# Antibody Fv variants against an AsnC/Lrp ligand-binding domain protein

The binder covers a surface of helix, strands and loops on its target, a transcription regulator AsnC/Lrp ligand binding domain-containing protein from Nitrososphaerota. Nothing here is measured: structures and binding effects alike are computational predictions.

Target sequence: MGWKLPYVMINCEMGSESSVIDKLKPIECVKEVTGVFGNYDVLVKIQSAKVDEIKHTITTRIRSLDKIRCTTTLICSN

Starting Fv: VH: QVQLQESGPGLVKPSETLSLTCTVSGFSVISYDWHWVRQAPGKGLEWLGVIKKYDRTNYNTPFTSRLTISVDTSKNQFSLKLSSVTAADTAVYYCARMKQNTLDHWGQGTLVTVSS VL: EIVLTQSPDFQSVTPKEKVTITCRASQSVVFELHWYQQKPDQSPKLLIKHADELVSGIPSRFSGSGSGTDFTLTINSLEAEDAATYYCQQTQGLPFTFGQGTKLEIK

Computed backbone of the complex, before any changes:
Amino acid sequence: MGWKLPYVMINCEMGSESSVIDKLKPIECVKEVTGVFGNYDVLVKIQSAKVDEIKHTITTRIRSLDKIRCTTTLICSN
Amino acid sequence: QVQLQESGPGLVKPSETLSLTCTVSGFSVISYDWHWVRQAPGKGLEWLGVIKKYDRTNYNTPFTSRLTISVDTSKNQFSLKLSSVTAADTAVYYCARMKQNTLDHWGQGTLVTVSS
Amino acid sequence: EIVLTQSPDFQSVTPKEKVTITCRASQSVVFELHWYQQKPDQSPKLLIKHADELVSGIPSRFSGSGSGTDFTLTINSLEAEDAATYYCQQTQGLPFTFGQGTKLEIK
Repeated sequence: MGWKLPYVMINCEMGSESSVIDKLKPIECVKEVTGVFGNYDVLVKIQSAKVDEIKHTITTRIRSLDKIRCTTTLICSN
Repeated sequence: QVQLQESGPGLVKPSETLSLTCTVSGFSVISYDWHWVRQAPGKGLEWLGVIKKYDRTNYNTPFTSRLTISVDTSKNQFSLKLSSVTAADTAVYYCARMKQNTLDHWGQGTLVTVSS
Repeated sequence: EIVLTQSPDFQSVTPKEKVTITCRASQSVVFELHWYQQKPDQSPKLLIKHADELVSGIPSRFSGSGSGTDFTLTINSLEAEDAATYYCQQTQGLPFTFGQGTKLEIK
């Protein structure tokens, strides 16, 4: 089953939200980066035709950023 | 580099409150999410709960009425209290750090026995 | 709650042989499936993260595969020191859950 239009909800260290947003924007496959309020700090929209590229972007390019504490991936359904 | 050490009484009487503290070295307790996991003798691992920034917590369903996890930033510690214990709460209790959605560092564990 | 079922519960294995342990989730955990090793009287140790990413310092004979609901931990050539209990864990959904464990012993 392919992954369609995943969103990643991100929690980061307090006070690092702006820095994290700036580091997320240039990542390939990242289409939108938005600060949010609530249980998460940043919302990221990822777009790629390849599931392996989506996973690699999340686990390697996003989660490796210093100030990111955790992320949750939402896979959209049809 | 990151070290976690559980401490607290090894024996607790039934109906009383089990209280444990995890002392964190190498990083500030405010920098990560902190978990408690337990293991009854001869049994598997059971996730208890997490404390996150702003003192937000999530507890495993059977523990929602009895479990409290808290942070003391001045001592760089986080703690577990489990009220109204029975023999079924006898277990080794671990504190653990979450990084990259995994529990990458664990304390050595401390056995708590619930007995008269 | 997402239930993780491991297979087998127990396996007695000859050194140098290949060992396969499976973990099946009751609903998709995408790639949020992690493997831990626990030796007697020790804390669990993270081996594999995100289904297939080997943790730094873990021997290359360990590997992981799978996505969604079906996951596998493989030990390509078993060493005596690999006698332990192995657990899968999911972090896709709260509450986080562990599999029941797979105990490996050396013949």

Numbering is sequential along each chain and follows no antibody scheme. Binder residues are marked heavy-chain or light-chain; unmarked residues belong to the target. Initially, the heavy-chain loops lie mainly around R69, while the light-chain loops cover W3, I75 and the helix bearing K55, T59 and R63. Each candidate is made from the incumbent, the best design so far.

(1) In the presence of heavy-chain K99R and light-chain V30I, predicted binding appears enhanced, and both changes carry forward. The CDR-L1 isoleucine keeps valine's packing against W3 and I75 and also reaches T73, suggesting that its extra carbon fills this patch better. Neither lysine nor arginine at the CDR-H3 position makes a lasting target contact, though an indirect contribution remains possible.

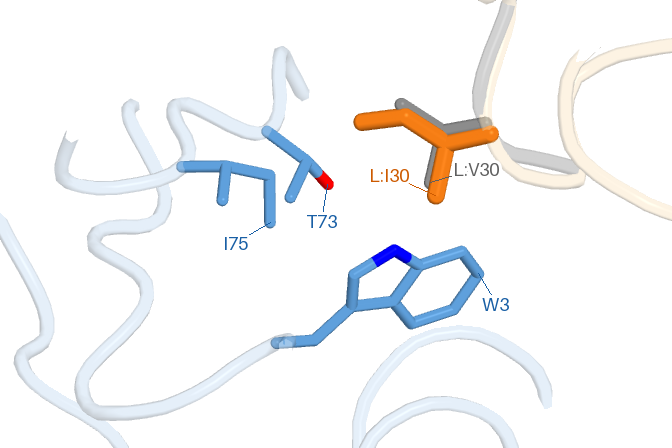
Light-chain V30I, with the old side chain gray, the new one orange, and target W3, T73 and I75 blue. Each close-up shows one of several predicted models, with close polar atoms joined by dashes; the description keeps to bonds found in a majority of the models.

(2) After heavy-chain R56Q and light-chain H50G, computed affinity is about unchanged, and the incumbent stays. The CDR-H2 glutamine lacks arginine's hydrogen bond to the G38 backbone. In CDR-L2, glycine keeps the backbone bond to K55 but gives up T59 and R63, and light-chain E53 loses K55 and T59. These contacts seem dispensable in this setting.

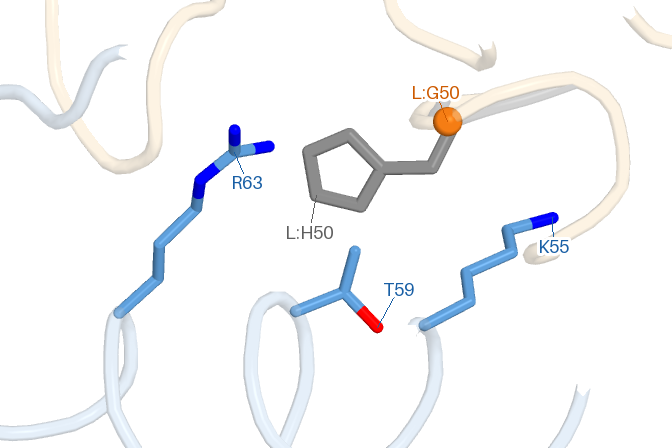
Light-chain H50G beside target K55, T59 and R63.

(3) With heavy-chain K52S and light-chain H50L introduced, predicted affinity falls sharply. Serine loses a glancing CDR-H2 contact with R69, leucine cannot hydrogen-bond to R63, and heavy-chain Q100 and light-chain E53 also lose contacts. A new salt bridge from heavy-chain R56 to D41 apparently fails to compensate. Since candidate 2 tolerates losing the histidine, the cost may lie in removing the lysine or accommodating leucine.

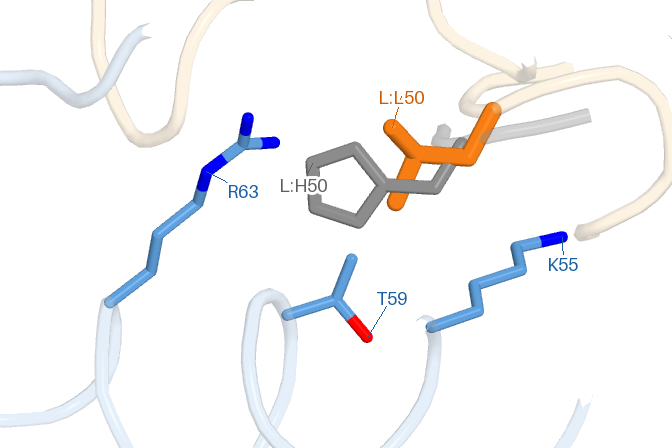
Light-chain H50L beside target K55, T59 and R63.

(4) When introduced into the incumbent, heavy-chain S31R/W34L improves modelled binding, and both changes are kept. In CDR-H1, serine only grazes E13 and R69, whereas arginine forms salt bridges with E13 and D66. Two acidic partners plausibly outweigh the nearby positive charge of K67. Heavy-chain position 34 has no persistent target contact before or after, and its share is unresolved.

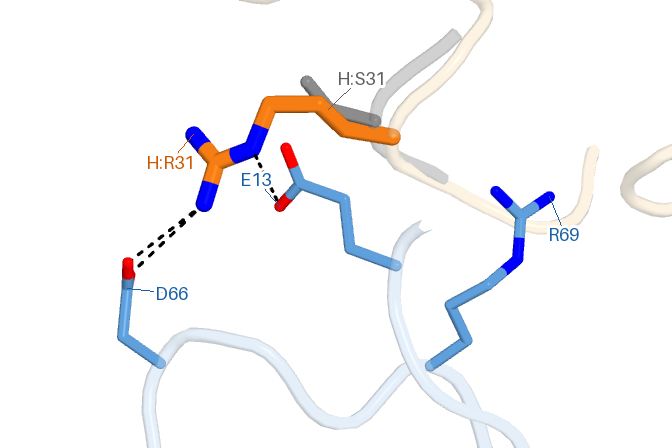
Heavy-chain S31R with target E13, D66 and R69.

(5) It would seem that heavy-chain D33S with light-chain E32D leaves predicted affinity far lower. The shorter CDR-L1 acid still pairs with R63, but the CDR-H1 serine cannot keep the salt bridge to R69. Leaving that arginine without an acidic partner is the likely cost.

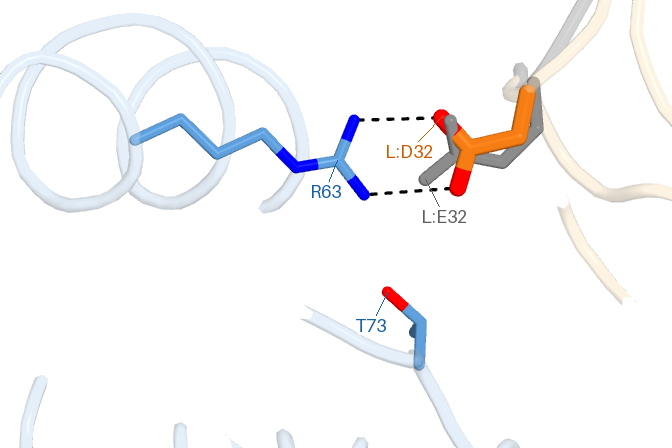
Light-chain E32D with target R63 and T73.

(6) The modelled interaction between the target and the heavy-chain N101H, light-chain I30E variant suffers badly. The CDR-H3 histidine retains asparagine's contacts with R63 and the T71 backbone and adds others. Glutamate keeps W3 but loses T73 and I75, and light-chain Q92 no longer bonds to the T73 backbone. A charge on this largely nonpolar patch is a plausible cause, although histidine's bulk may also matter.

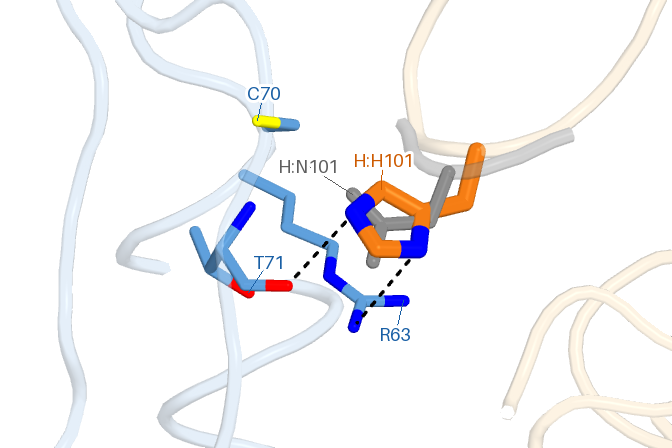
Heavy-chain N101H with target R63, C70 and T71.

(7) In the presence of heavy-chain D33S/K53D and light-chain E32D, predicted binding appears enhanced, and this candidate becomes the incumbent. The old CDR-H2 lysine bonds to the C12 backbone, pairs with D41 and lies against M14 and R69. Aspartate trades all of this for a salt bridge to R69. Heavy-chain K52 gains contacts with N11 and R69, and heavy-chain I30 meets E13 as heavy-chain R31 leaves it. Only heavy-chain K53D separates this design from candidate 5, so it accounts for the reversal, probably by giving R69 an acidic partner again and removing a neighboring positive charge.

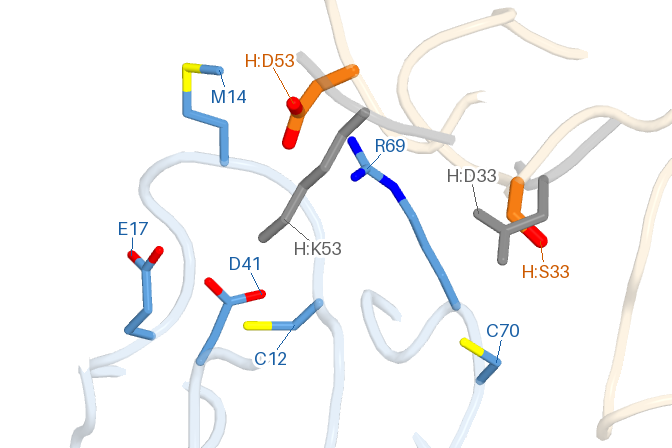
Heavy-chain D33S/K53D with target C12, M14, D41 and R69.

(8) After heavy-chain K52Q/D53K/T102A, computed affinity is reduced. Glutamine preserves the N11 and R69 contacts, and the CDR-H3 position has no stable target contact either way. The restored lysine reaches C12, E17 and D41 but forfeits the R69 salt bridge, which again seems the more valuable interaction.

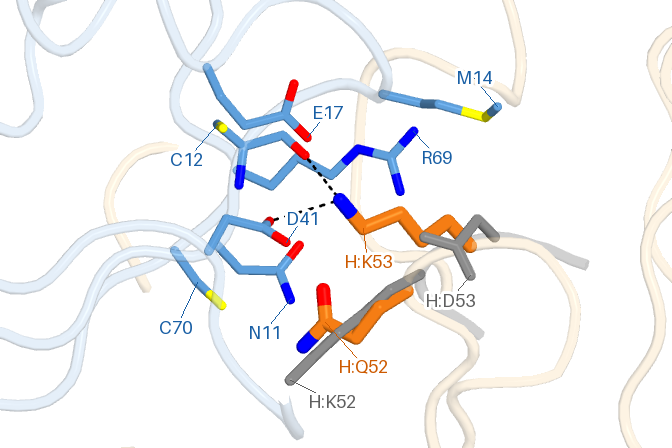
Heavy-chain K52Q/D53K with target N11, C12, E17, D41 and R69.

(9) With heavy-chain K52H/D53L and light-chain D32K introduced, predicted affinity falls steeply. The complex cannot be modelled reliably, so the new contacts are unknown. The changes remove the acids paired with R69 and R63, and a lysine facing R63 would be expected to repel it.

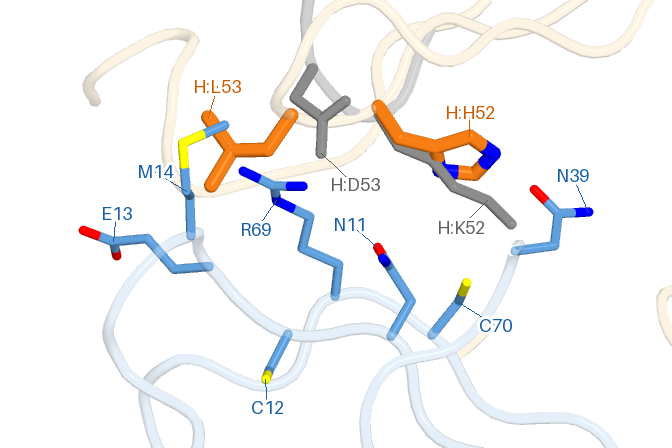
Heavy-chain K52H/D53L, laid onto the incumbent's pose, with target N11, M14 and R69.

(10) When introduced together, heavy-chain R31K/R56M and light-chain D32L severely impair predicted binding. In the incumbent, these positions form salt bridges with D66, D41 and R63, respectively. No dependable pose emerges to explain the result, but uncharged methionine and leucine could not keep the latter two bridges.

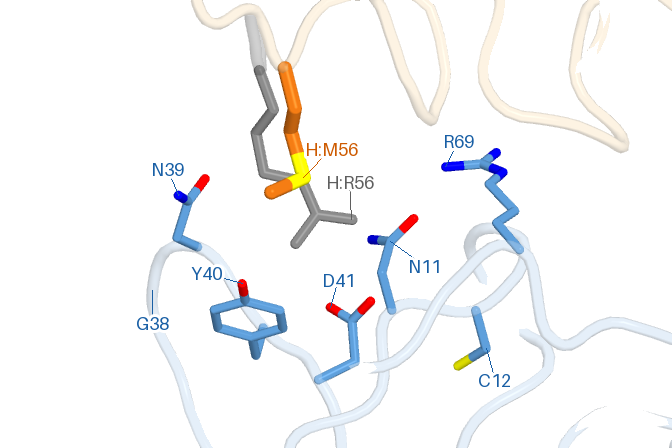
Heavy-chain R56M, laid onto the incumbent's pose, with target G38, N39 and D41.

(11) It would seem that heavy-chain K52E/Q100I leaves computed affinity much lower. Isoleucine rests against R63 as glutamine does. Glutamate hydrogen-bonds to N11 and touches R69, but loses the backbone bond to that arginine and forms no salt bridge. Heavy-chain I30 loses E13 and heavy-chain R56 loses G38, so disturbed neighboring contacts may contribute.

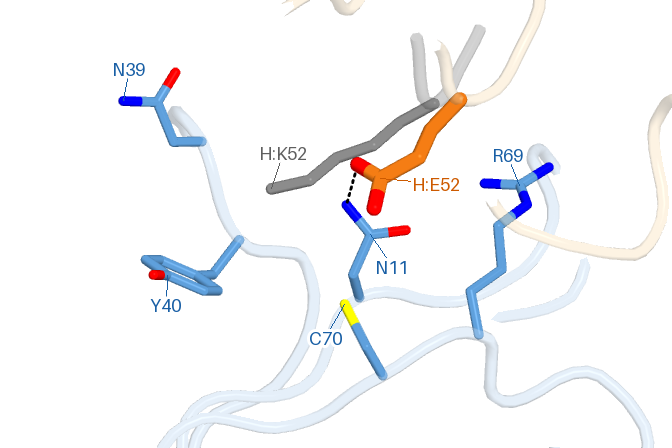
Heavy-chain K52E with target N11, N39 and R69.

(12) The predicted interaction between the target and the heavy-chain R56Y/M98V variant suffers greatly. In this incumbent, the CDR-H2 arginine bonds to the G38 and N39 backbones and pairs with D41; tyrosine merely brushes N39. Valine loses a faint CDR-H3 contact with C70, and heavy-chain K52 loses its backbone bond to R69. The arginine's wider network may explain why replacing it seems costlier than in candidate 2.

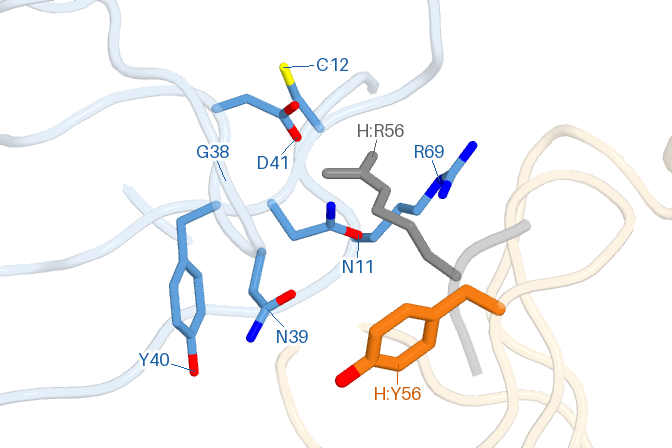
Heavy-chain R56Y with target G38, N39 and D41.

(13) In the presence of light-chain D32E/H50D, modelled binding appears essentially unaffected, and the incumbent stays. Glutamate maintains the R63 salt bridge. The CDR-L2 aspartate keeps the K55 and T59 contacts and replaces histidine's hydrogen bond to R63 with another salt bridge. A second acid seems to add little once R63 is paired.

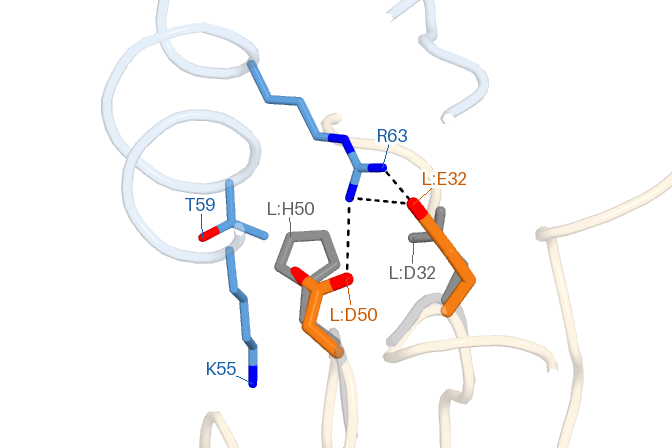
Light-chain D32E/H50D with target K55, T59 and R63.

(14) After heavy-chain N101Q and light-chain D52I, predicted affinity is greatly reduced. The variant's placement is too uncertain to assign contacts. Isoleucine cannot retain the CDR-L2 salt bridge to K55, and the longer glutamine may fit poorly where asparagine meets R63, C70 and the T71 backbone.

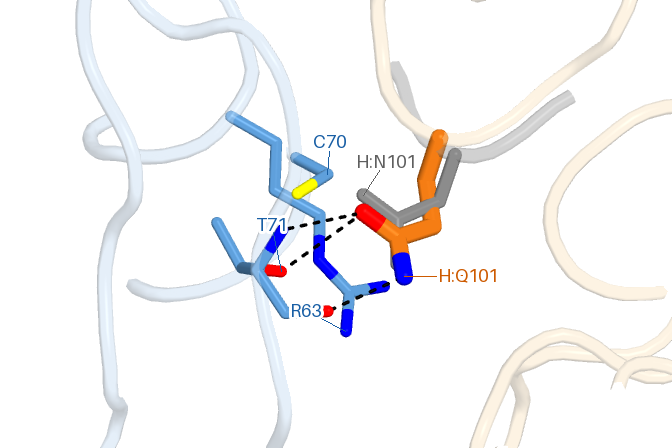
Heavy-chain N101Q with target R63, C70 and T71.

(15) With heavy-chain R56N and light-chain D52E introduced, computed affinity falls. Glutamate preserves the K55 salt bridge, whereas asparagine only skims N11 and N39. Losing arginine's reach to G38, N39 and D41 is the likelier cause.

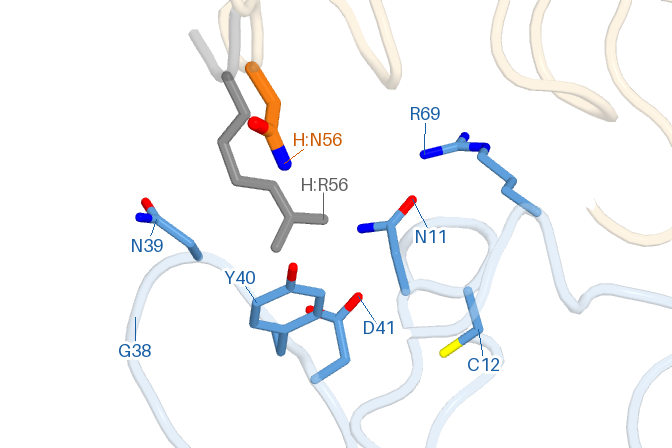
Heavy-chain R56N with target N11, G38, N39 and D41.

(16) When introduced together, heavy-chain D53V/N101T and light-chain I30W strongly impair predicted binding. Without a trustworthy model of the complex, explanations are tentative. Valine removes the charge paired with R69, threonine may not reach the T71 backbone, and tryptophan may crowd W3, T73 and I75.

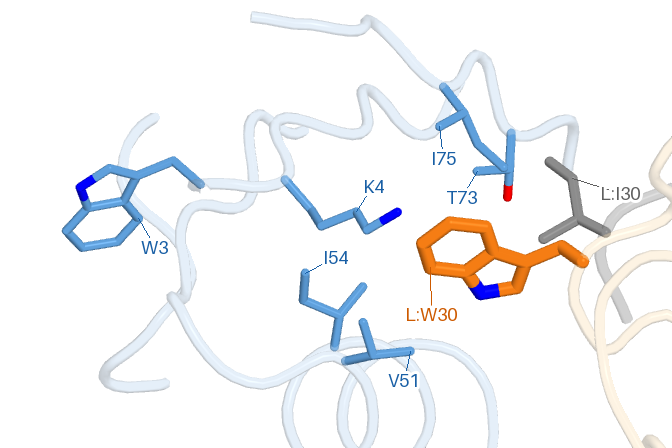
Light-chain I30W with target W3, T73 and I75.

(17) It would seem that heavy-chain S33D/K52F/M98D leaves predicted affinity far lower. The CDR-H1 aspartate regains its R69 salt bridge, but phenylalanine loses lysine's contacts with N11 and R69. The CDR-H3 aspartate loses methionine's marginal contacts and finds no target partner. The extra bridge apparently cannot offset these losses or the possible cost of an unpaired charge.

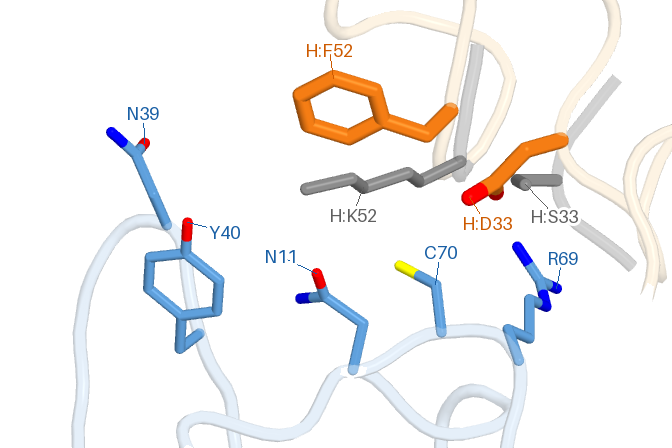
Heavy-chain S33D/K52F with target N11, N39 and R69.

Candidate 7 is the best design overall, with predicted binding far better than the start. It carries heavy-chain S31R/D33S/W34L/K53D/K99R and light-chain V30I/E32D.

Final Fv: VH: QVQLQESGPGLVKPSETLSLTCTVSGFSVIRYSLHWVRQAPGKGLEWLGVIKDYDRTNYNTPFTSRLTISVDTSKNQFSLKLSSVTAADTAVYYCARMRQNTLDHWGQGTLVTVSS VL: EIVLTQSPDFQSVTPKEKVTITCRASQSVIFDLHWYQQKPDQSPKLLIKHADELVSGIPSRFSGSGSGTDFTLTINSLEAEDAATYYCQQTQGLPFTFGQGTKLEIK

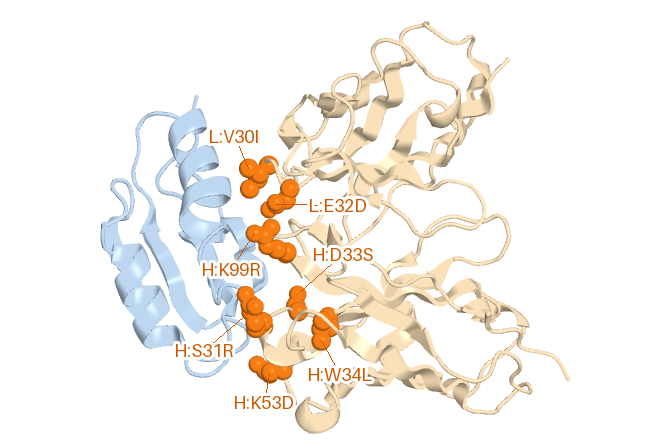
The final complex, with the target pale blue, the binder pale orange, and side chains that differ from the start as orange spheres.

The predictions favor an acidic partner for each of two target arginines: aspartate at heavy-chain 53 for R69, and aspartate or glutamate at light-chain 32 for R63. Around these, they favor arginine at heavy-chain 31 for D66 and at heavy-chain 56 for G38, N39 and D41, with lysine at heavy-chain 52 against N11. The preferred designs also keep a compact asparagine at heavy-chain 101 for the T71 backbone and an acid at light-chain 52 for K55. Nonpolar packing around W3 comes from a medium-sized aliphatic residue at light-chain 30 and from light-chain F31, which is never varied.

The predictions disfavor leaving R69 or R63 unpaired, placing charge or great bulk at light-chain 30, and giving up heavy-chain R56 once it engages D41. Further acids near an already paired arginine show no computed benefit. Because the changes come in groups, most of these preferences are inferences, with heavy-chain K53D the most directly supported.